The binder covers a patch of a LamB/YcsF family protein from Actinomycetes, where a helix with exposed leucines and glutamates lies beside a shorter helix and several loops.

Target sequence: MRIDLNADLGESWPRWESGEDVALLDVVTSANVCCGAYAGDADLMRVTCEAAVERGVAIGAQVGYPDRDNFGRLHLDMPSDELTGELLSQILLLDEIARAAGGVVAYVKPHGALYNRIVDDDVQAQAVVDALQGLATPLPLLGLPGSVSLAIAEACGIPIIREGFADRAYTSDGRLVPRSEPGAVLEDPEAVAAQAVRLMERVSSVCVHSDSPGALALAQAVRAALEAHGAELTSVIA

Starting minibinder, 73 residues: MDAYEFARLFTFSFVKAQKLLTGYVNTKSKAYKSFLERLKEKLRTGGYEGFKSEEDLEKFIKDFVSEFDEEEL

Predicted complex (target, then binder):
Amino acid sequence: MRIDLNADLGESWPRWESGEDVALLDVVTSANVCCGAYAGDADLMRVTCEAAVERGVAIGAQVGYPDRDNFGRLHLDMPSDELTGELLSQILLLDEIARAAGGVVAYVKPHGALYNRIVDDDVQAQAVVDALQGLATPLPLLGLPGSVSLAIAEACGIPIIREGFADRAYTSDGRLVPRSEPGAVLEDPEAVAAQAVRLMERVSSVCVHSDSPGALALAQAVRAALEAHGAELTSVIA
Amino acid sequence: MDAYEFARLFTFSFVKAQKLLTGYVNTKSKAYKSFLERLKEKLRTGGYEGFKSEEDLEKFIKDFVSEFDEEEL
């Protein structure tokens, strides 16, 4: 019984400087490191990768639409070849920095609008998979169970990791309740931890969002509950 | 890091991506122009000032791309 715990990191100098990001790195087994396209920068990537390597935390490329003004949360109708090239550039930039820190990029997780877009958009999902196929060594793609992106990745021989969100509400058909709706974001550590335990049946990686109030407490509660349920917390790559 | 170091790193990742996808770098392509515009914006907004002009930046990048492209072979 192995399960990964991931969080978004490298998005904000204030969060790095306050110690919040470092505290999360002490709890998670995988770090989705922002590649500078919609947030963060090369120096933040470097210090985040160094801290992850020191703690044995896997580094993943958190890739997205290159739209800093909207934090990658607005849909962009990028042509497929441009999206593919952009995402591959983001992965390679972070990988160069990670290797200089003594690590490597071990997986890819789309962010924001891109993550949601490729659940149902065949064209953009193929562009994401094309970027991963450009790499000399296949990297796993994290995504929502049942997404078109994971189906395409699997058919193309790209490893996949099914991901669940401990701090988000789910619909009865297994999709996420839209963030705009009341109750979409769970904030009670007990409820979040209980959901993480239920997600173990369906996913290999559990996410807690790093930008929520009390994110560290939520991540700690999730980790403790998974361990109490007999899970071994380890990166899906390890 | 300073502006030159960042420009090299960002350009290296673009060049490597283009070579992996298409085998070469076309400096007249829409992809190259878009990359250059994004680099300029990142240098401006990230506080990486150090180039005297956009012409100096573009020459630096073109020279770097040319050297990397030749060394592949």

The binder's first helix lies along target Leu88, Leu92 and Leu93, while its second reaches target Glu86 and the loops at Gly36 and Pro66. All structures and outcomes here are computed predictions, untested by experiment. Each variant is built on and compared with the current lead, initially the starting design. Substitutions always refer to the binder.

What does p.Phe10Tyr/p.Thr22Val do, when binder Phe10 only grazes target Leu93 and Thr22 has no steady partner?

Result: The variant ranks much lower. The binder shifts, bringing Tyr10 against target Leu88 and Leu92, and its Lys30 stops packing on target Glu82. Val22 makes no lasting contact. Either substitution could be responsible.

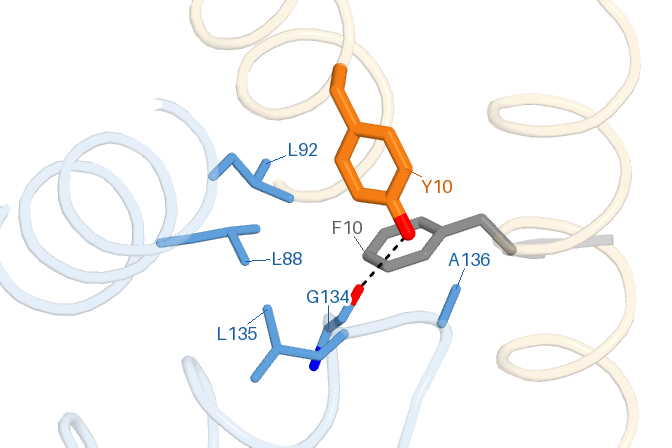
Overlay of p.Phe10Tyr near target Leu88 and Leu92, with the old side chain gray, the new one orange and target residues blue. Throughout, dashed lines are the polar contacts of just the one model drawn; the description keeps to bonds found in a majority of the models.

How does p.Met1Ile/p.Ser13Ala fare? Binder Met1 rests on target Ala42 and hydrogen-bonds through its backbone to target Asp43, while Ser13 sits against target Leu92 and Leu93.

Result: The calculation strongly disfavors the pair and finds no reliable binding position. Both changes look mild, and the contacts do not reveal which matters.

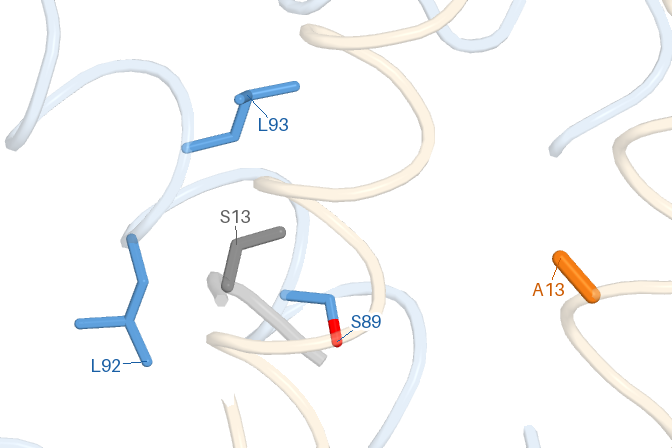
Overlay of p.Ser13Ala with target Ser89, Leu92 and Leu93.

What about p.Ser13Asp/p.Arg38Asp? Binder Ser13 faces target Leu92 and Leu93, and Arg38 lies on target Pro66 and forms a salt bridge with target Glu86.

Result: This is expected to hurt badly, and the binder cannot be placed with confidence. Asp13 would bury a charge against leucines, and Asp38 would turn attraction to target Glu86 into repulsion. Either might be enough.

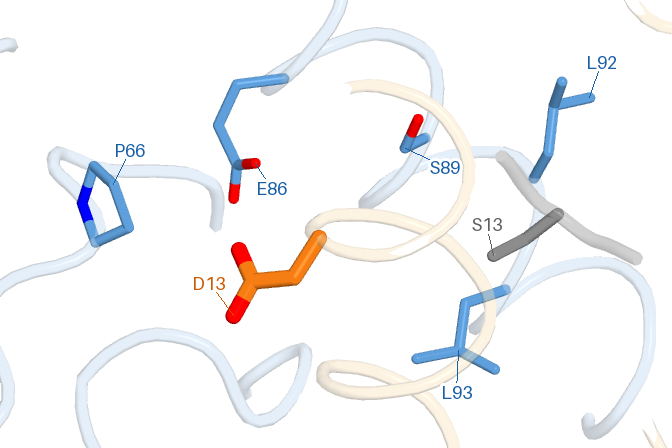
Overlay of p.Ser13Asp with target Pro66, Glu86, Ser89, Leu92 and Leu93.

What follows from p.Leu20Ile, at a first-helix position that touches target Leu88?

Result: The ranking hardly moves, and the lead stays. Ile20 keeps target Leu88 and adds target Gly134, while binder Lys30 no longer packs on target Glu82. The two similarly sized hydrophobic residues seem interchangeable here.

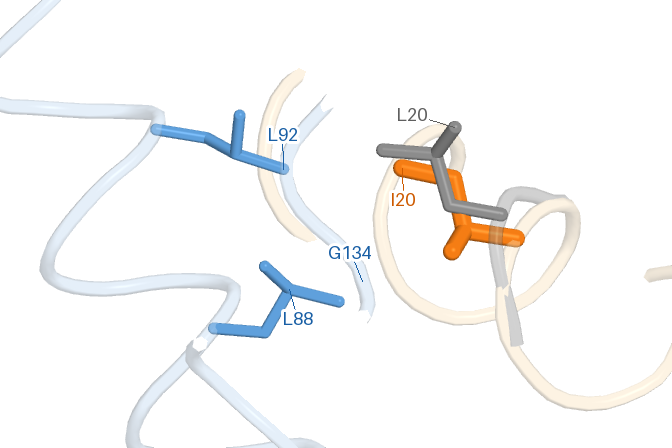
Close-up of p.Leu20Ile with target Leu88, Leu92 and Gly134.

How does p.Phe14Tyr compare, given that binder Phe14 only brushes target Ser89?

Result: The calculation has no real preference, so Phe14 remains. Tyr14 touches the same serine just as lightly, suggesting that its hydroxyl neither finds a useful partner nor gets in the way.

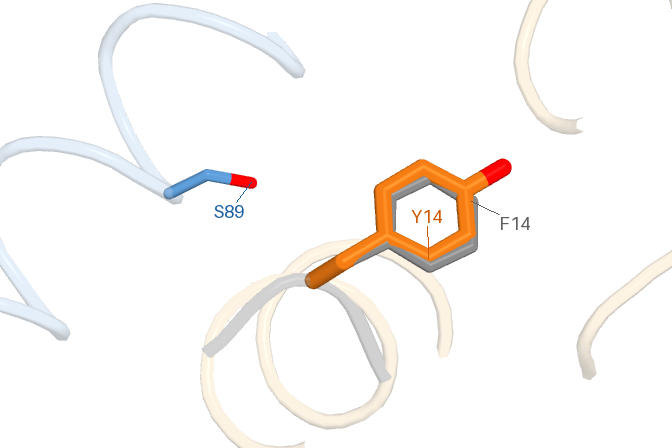
Close-up of p.Phe14Tyr with target Ser89.

What happens with p.Ala17Gln/p.Leu20Lys? Binder Ala17 sits against target Leu88 and Ser89, and Leu20 also meets target Leu88.

Result: The variant ranks far lower, with no dependable arrangement of the complex. Both substitutions bring long polar side chains to a hydrophobic spot, and Gln17 may also lack room, though their effects cannot be separated.

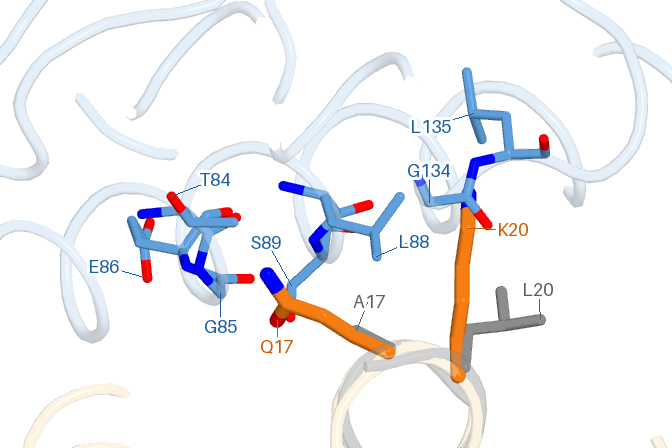
Overlay of p.Ala17Gln/p.Leu20Lys with target Thr84, Gly85, Leu88 and Ser89.

Where does p.Ser13Asp/p.Leu21Tyr land, with binder Ser13 on target Leu92 and Leu93, and Leu21 on target Thr84 and Leu88?

Result: It is heavily disfavored by the calculation, which again leaves the binder's placement uncertain. Recurring trouble with Asp13 fits the idea that the leucines reject charge, but the bulkier Tyr21 could contribute too.

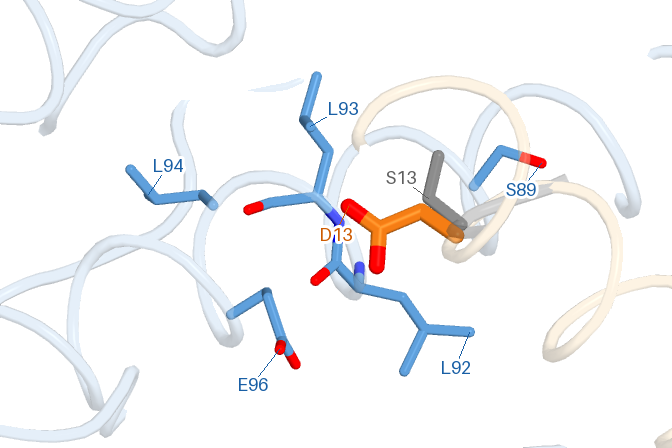
Overlay of p.Ser13Asp with target Ser89, Leu92, Leu93 and Glu96.

What does p.Lys42Arg do in the second helix, where binder Lys42 hydrogen-bonds to the backbone of target Gly36?

Result: The substitution is expected to help, and the variant becomes the current lead. Arg42 keeps the hydrogen bond and also packs against target Gly36. Its broad, flat guanidinium group probably fits the exposed loop backbone well enough to offset the like charge of nearby target Arg68.

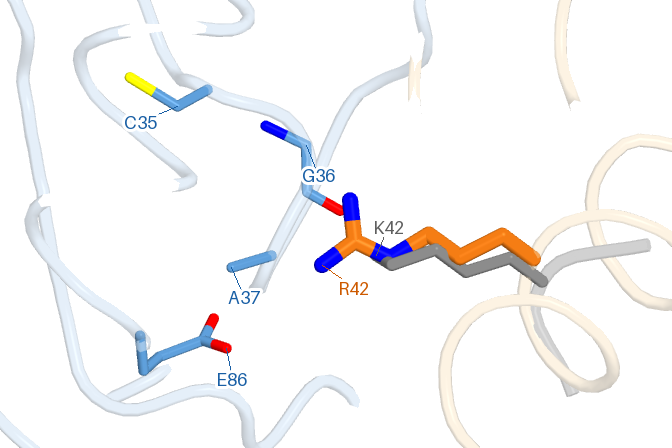
Close-up of p.Lys42Arg with target Cys35, Gly36, Ala37 and Glu86.

What is the effect of p.Ala17Leu, where the binder's methyl group lies against target Leu88 and Ser89?

Result: It ranks far below the current lead. Leu17 reaches target Leu88 and Leu92, but the binder moves. Its Ser13 loses packing and a hydrogen bond to target Leu93, and its Lys16 leaves target Leu92, although fresh contacts form elsewhere, including binder Arg38 with target Ser89. The larger side chain probably levers the helix out of its seat.

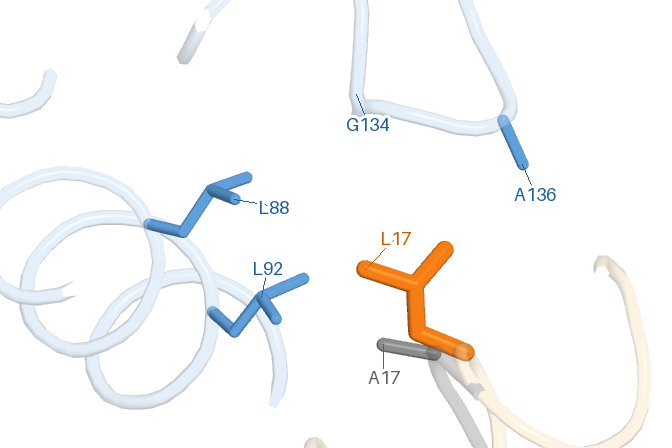
Overlay of p.Ala17Leu with target Leu88, Leu92, Gly134 and Ala136.

How does p.Met1Ala/p.Leu20Phe fare, with binder Met1 at target Ala42 and Asp43, and Leu20 at target Leu88?

Result: The calculation weighs strongly against it and yields no trustworthy complex. Ala1 may give up useful packing, or the rigid ring of Phe20 may fit poorly.

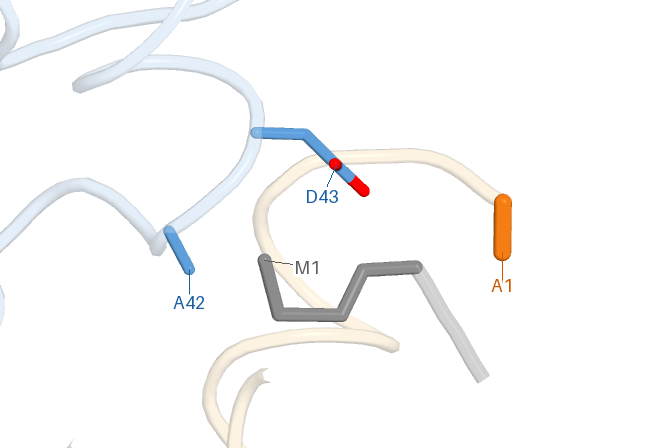
Overlay of p.Met1Ala with target Ala42 and Asp43.

What comes of p.Ser13Val/p.Tyr24Lys? Binder Ser13 touches target Leu92 and Leu93 and hydrogen-bonds to the latter's backbone, while Tyr24, in a loop, has no steady target contact.

Result: This variant ranks higher and takes over as the current lead, keeping Arg42. Val13 packs against target Ser89, Leu92 and Leu93, while Lys24 stays clear of the target. Binder Ala17 loses target Ser89, Leu20 loosens from target Leu88, and Arg42 is no longer close to target Arg68. A compact hydrophobic group among the leucines plausibly outweighs the lost hydrogen bond, but Lys24 may share the credit.

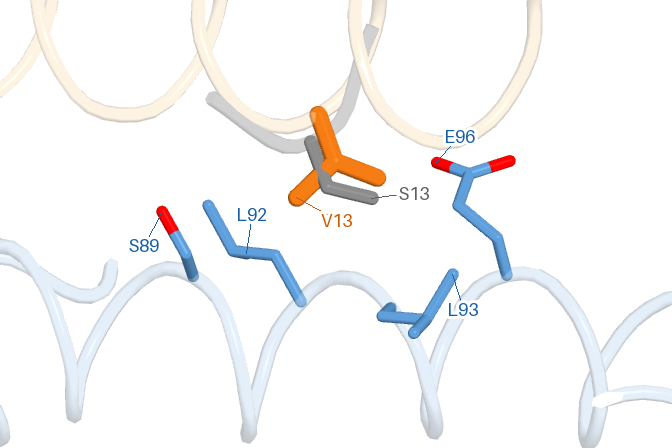
Close-up of p.Ser13Val with target Ser89, Leu92, Leu93 and Glu96.

What about p.Phe10Tyr/p.Glu72Asp, now that binder Phe10 rests on target Leu93, while Glu72 has no regular target partner?

Result: The variant ranks about level and is not carried forward. Tyr10 preserves the contact with target Leu93, and Asp72 makes none. Tyrosine thus appears tolerable here, which casts some suspicion on Val22 in the first variant, although the lead has since changed.

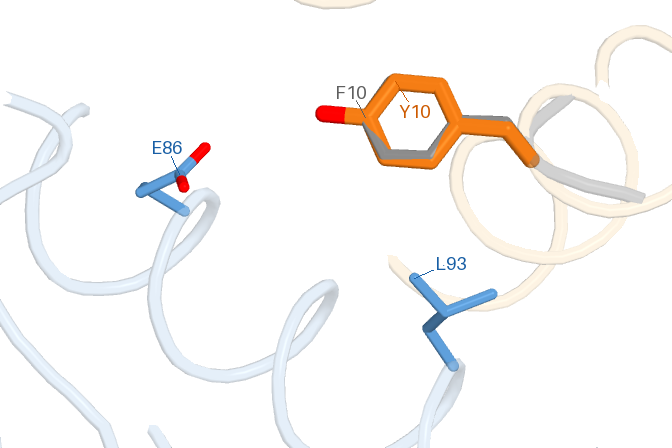
Close-up of p.Phe10Tyr with target Glu86 and Leu93.

What does p.Phe12His/p.Arg42Phe bring? Binder Phe12 lies against target Glu96, and Arg42 now hydrogen-bonds to the backbone of target Cys35 and packs on target Gly36 and Ala37.

Result: The pair is expected to hurt considerably. Neither new residue holds a steady target contact. Binder Val13 loses target Ser89 and Thr45 loses target Arg68, although Phe6 gains target Leu93. Phenylalanine's ring cannot supply the hydrogen bond to the loop, a likely cost, but lost packing at position 12 may matter as well.

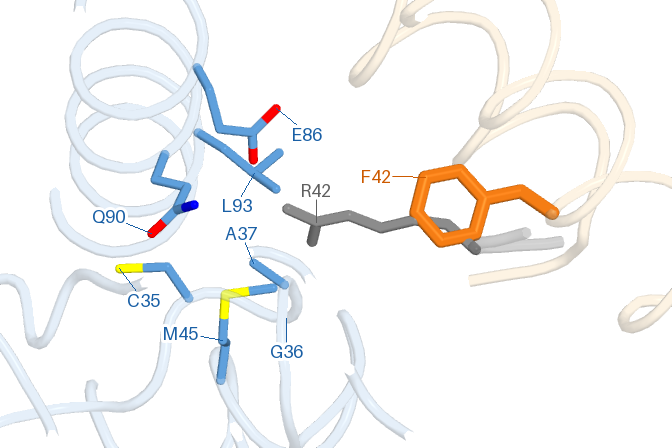
Close-up of p.Arg42Phe with target Cys35, Gly36 and Ala37.

How does p.Leu9Asp/p.Leu20Met compare, when binder Leu9 nestles against target Leu93, Glu96 and Ile97, and Leu20 only skims target Leu88, Leu92 and Gly134?

Result: It ranks much lower, and no convincing placement emerges. Asp9 is the likelier cause, since it puts a negative charge against hydrophobic residues and beside a glutamate, though Met20 is not tested alone.

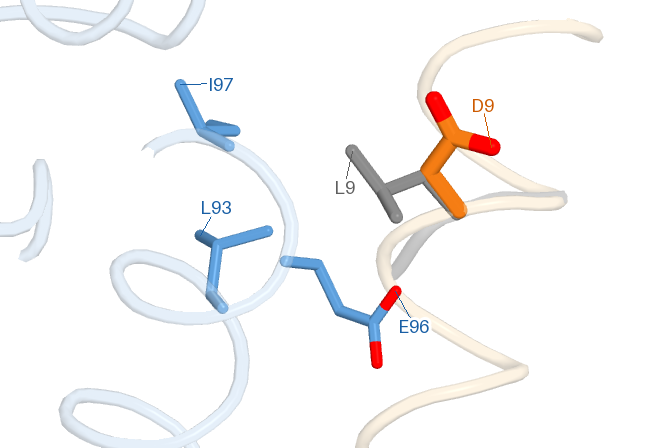
Overlay of p.Leu9Asp with target Leu93, Glu96 and Ile97.

What happens with p.Lys16Ser, where binder Lys16 lies across target Leu92 and forms a salt bridge with target Glu96?

Result: The calculation strongly disfavors it. Ser16 scarcely reaches target Leu92 and the salt bridge is gone, though binder Leu20 regains target Leu88. Lysine appears to do double duty, covering the leucine with its hydrocarbon stem and pairing its charged tip with the glutamate.

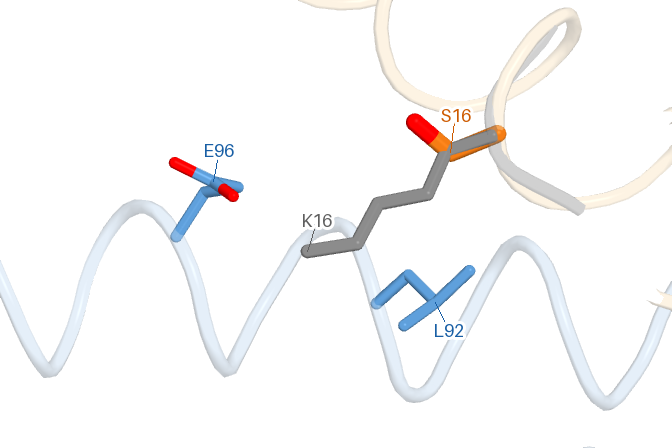
Close-up of p.Lys16Ser with target Leu92 and Glu96.

What is the effect of p.Val13Tyr, at the binder position that meets target Ser89, Leu92 and Leu93?

Result: This is expected to hurt severely, and the binder has no well-defined position. A space that suits serine or valine is probably too tight for an aromatic ring.

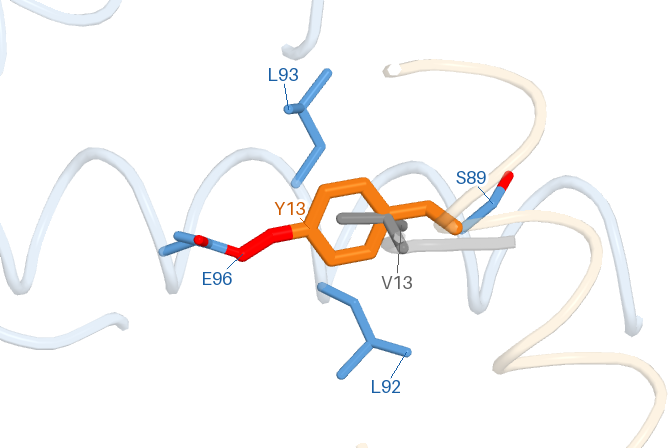
Close-up of p.Val13Tyr with target Ser89, Leu92, Leu93 and Glu96.

Where does p.Leu21Trp/p.Arg42Ile land? Binder Leu21 covers target Thr84 and Leu88, and Arg42 holds the target loop from Cys35 to Ala37.

Result: The variant ranks far lower. Trp21 keeps the old contacts and adds target Asp130, and binder Lys30 gains a salt bridge to target Glu82. However, Ile42 lets go of the loop, and binder Thr45 leaves target Arg68. As with Phe42, losing the hydrogen-bond donor is a plausible cause, though Trp21 cannot be cleared.

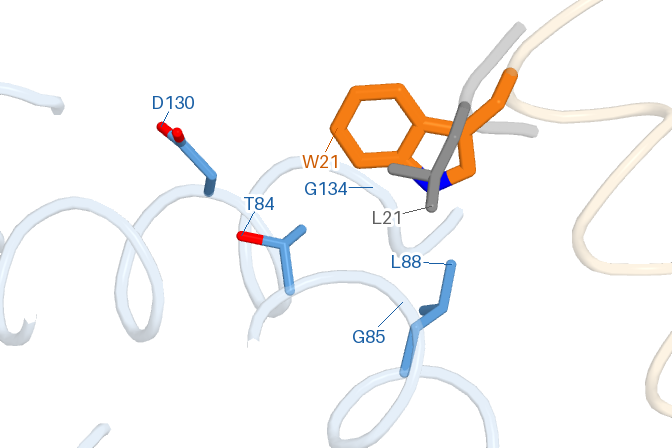
Close-up of p.Leu21Trp with target Thr84, Leu88 and Asp130.

What does p.Ala17Met do, with binder Ala17 now resting on target Leu88?

Result: It ranks lower, so alanine stays. Met17 touches target Gly85, Leu88 and Ser89, but binder Leu21 loses target Thr84 and Arg38 loses target Pro66. Extra bulk again seems to disturb other contacts. Methionine's flexibility may explain why it costs less than leucine did in the earlier lead.

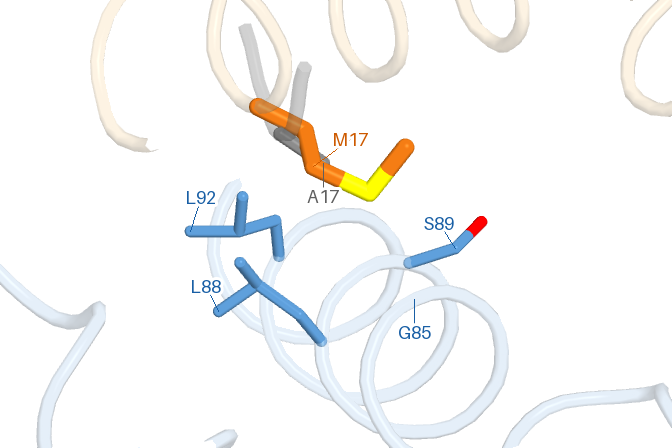
Close-up of p.Ala17Met with target Gly85, Leu88, Ser89 and Leu92.

The best design overall carries p.Ser13Val/p.Tyr24Lys/p.Lys42Arg. It ranks far higher than the starting design, and its interface is predicted with confidence.

Final sequence: MDAYEFARLFTFVFVKAQKLLTGKVNTKSKAYKSFLERLKERLRTGGYEGFKSEEDLEKFIKDFVSEFDEEEL

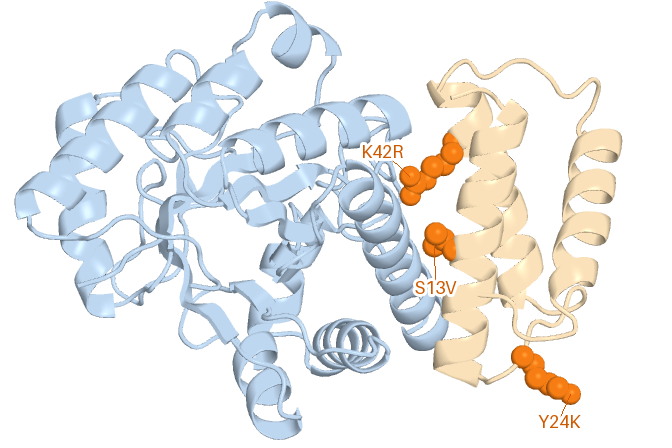
The final complex, with the target pale blue, the binder pale orange and the side chains that differ from the start as orange spheres.

For this target, the predictions favor a closely seated helix with hydrophobic side chains of matched size. Binder Leu9 covers target Leu93 and Ile97, a compact Val13 fits against target Leu92 and Leu93, a small Ala17 allows a close approach to target Leu88, and Leu21 spans target Thr84 and Leu88. Binder Met1, Phe6, Phe10 and Phe12 extend the packing. Binder positions 10 and 14 appear to accept tyrosine, and position 20 isoleucine, without gain.

Around this core, the predictions favor long, positively charged binder residues: Lys16 for target Leu92 and Glu96, Arg38 for target Glu86, and Arg42 for the backbone of the target's Cys35 to Ala37 loop.

The clearest things to avoid in the binder are an aromatic ring at 13, added bulk at 17 and a short side chain at 16. Aspartate at 9, 13 or 38, aromatic residues at 21 and hydrophobic residues at 42 also look unfavorable, but that evidence comes only from paired substitutions.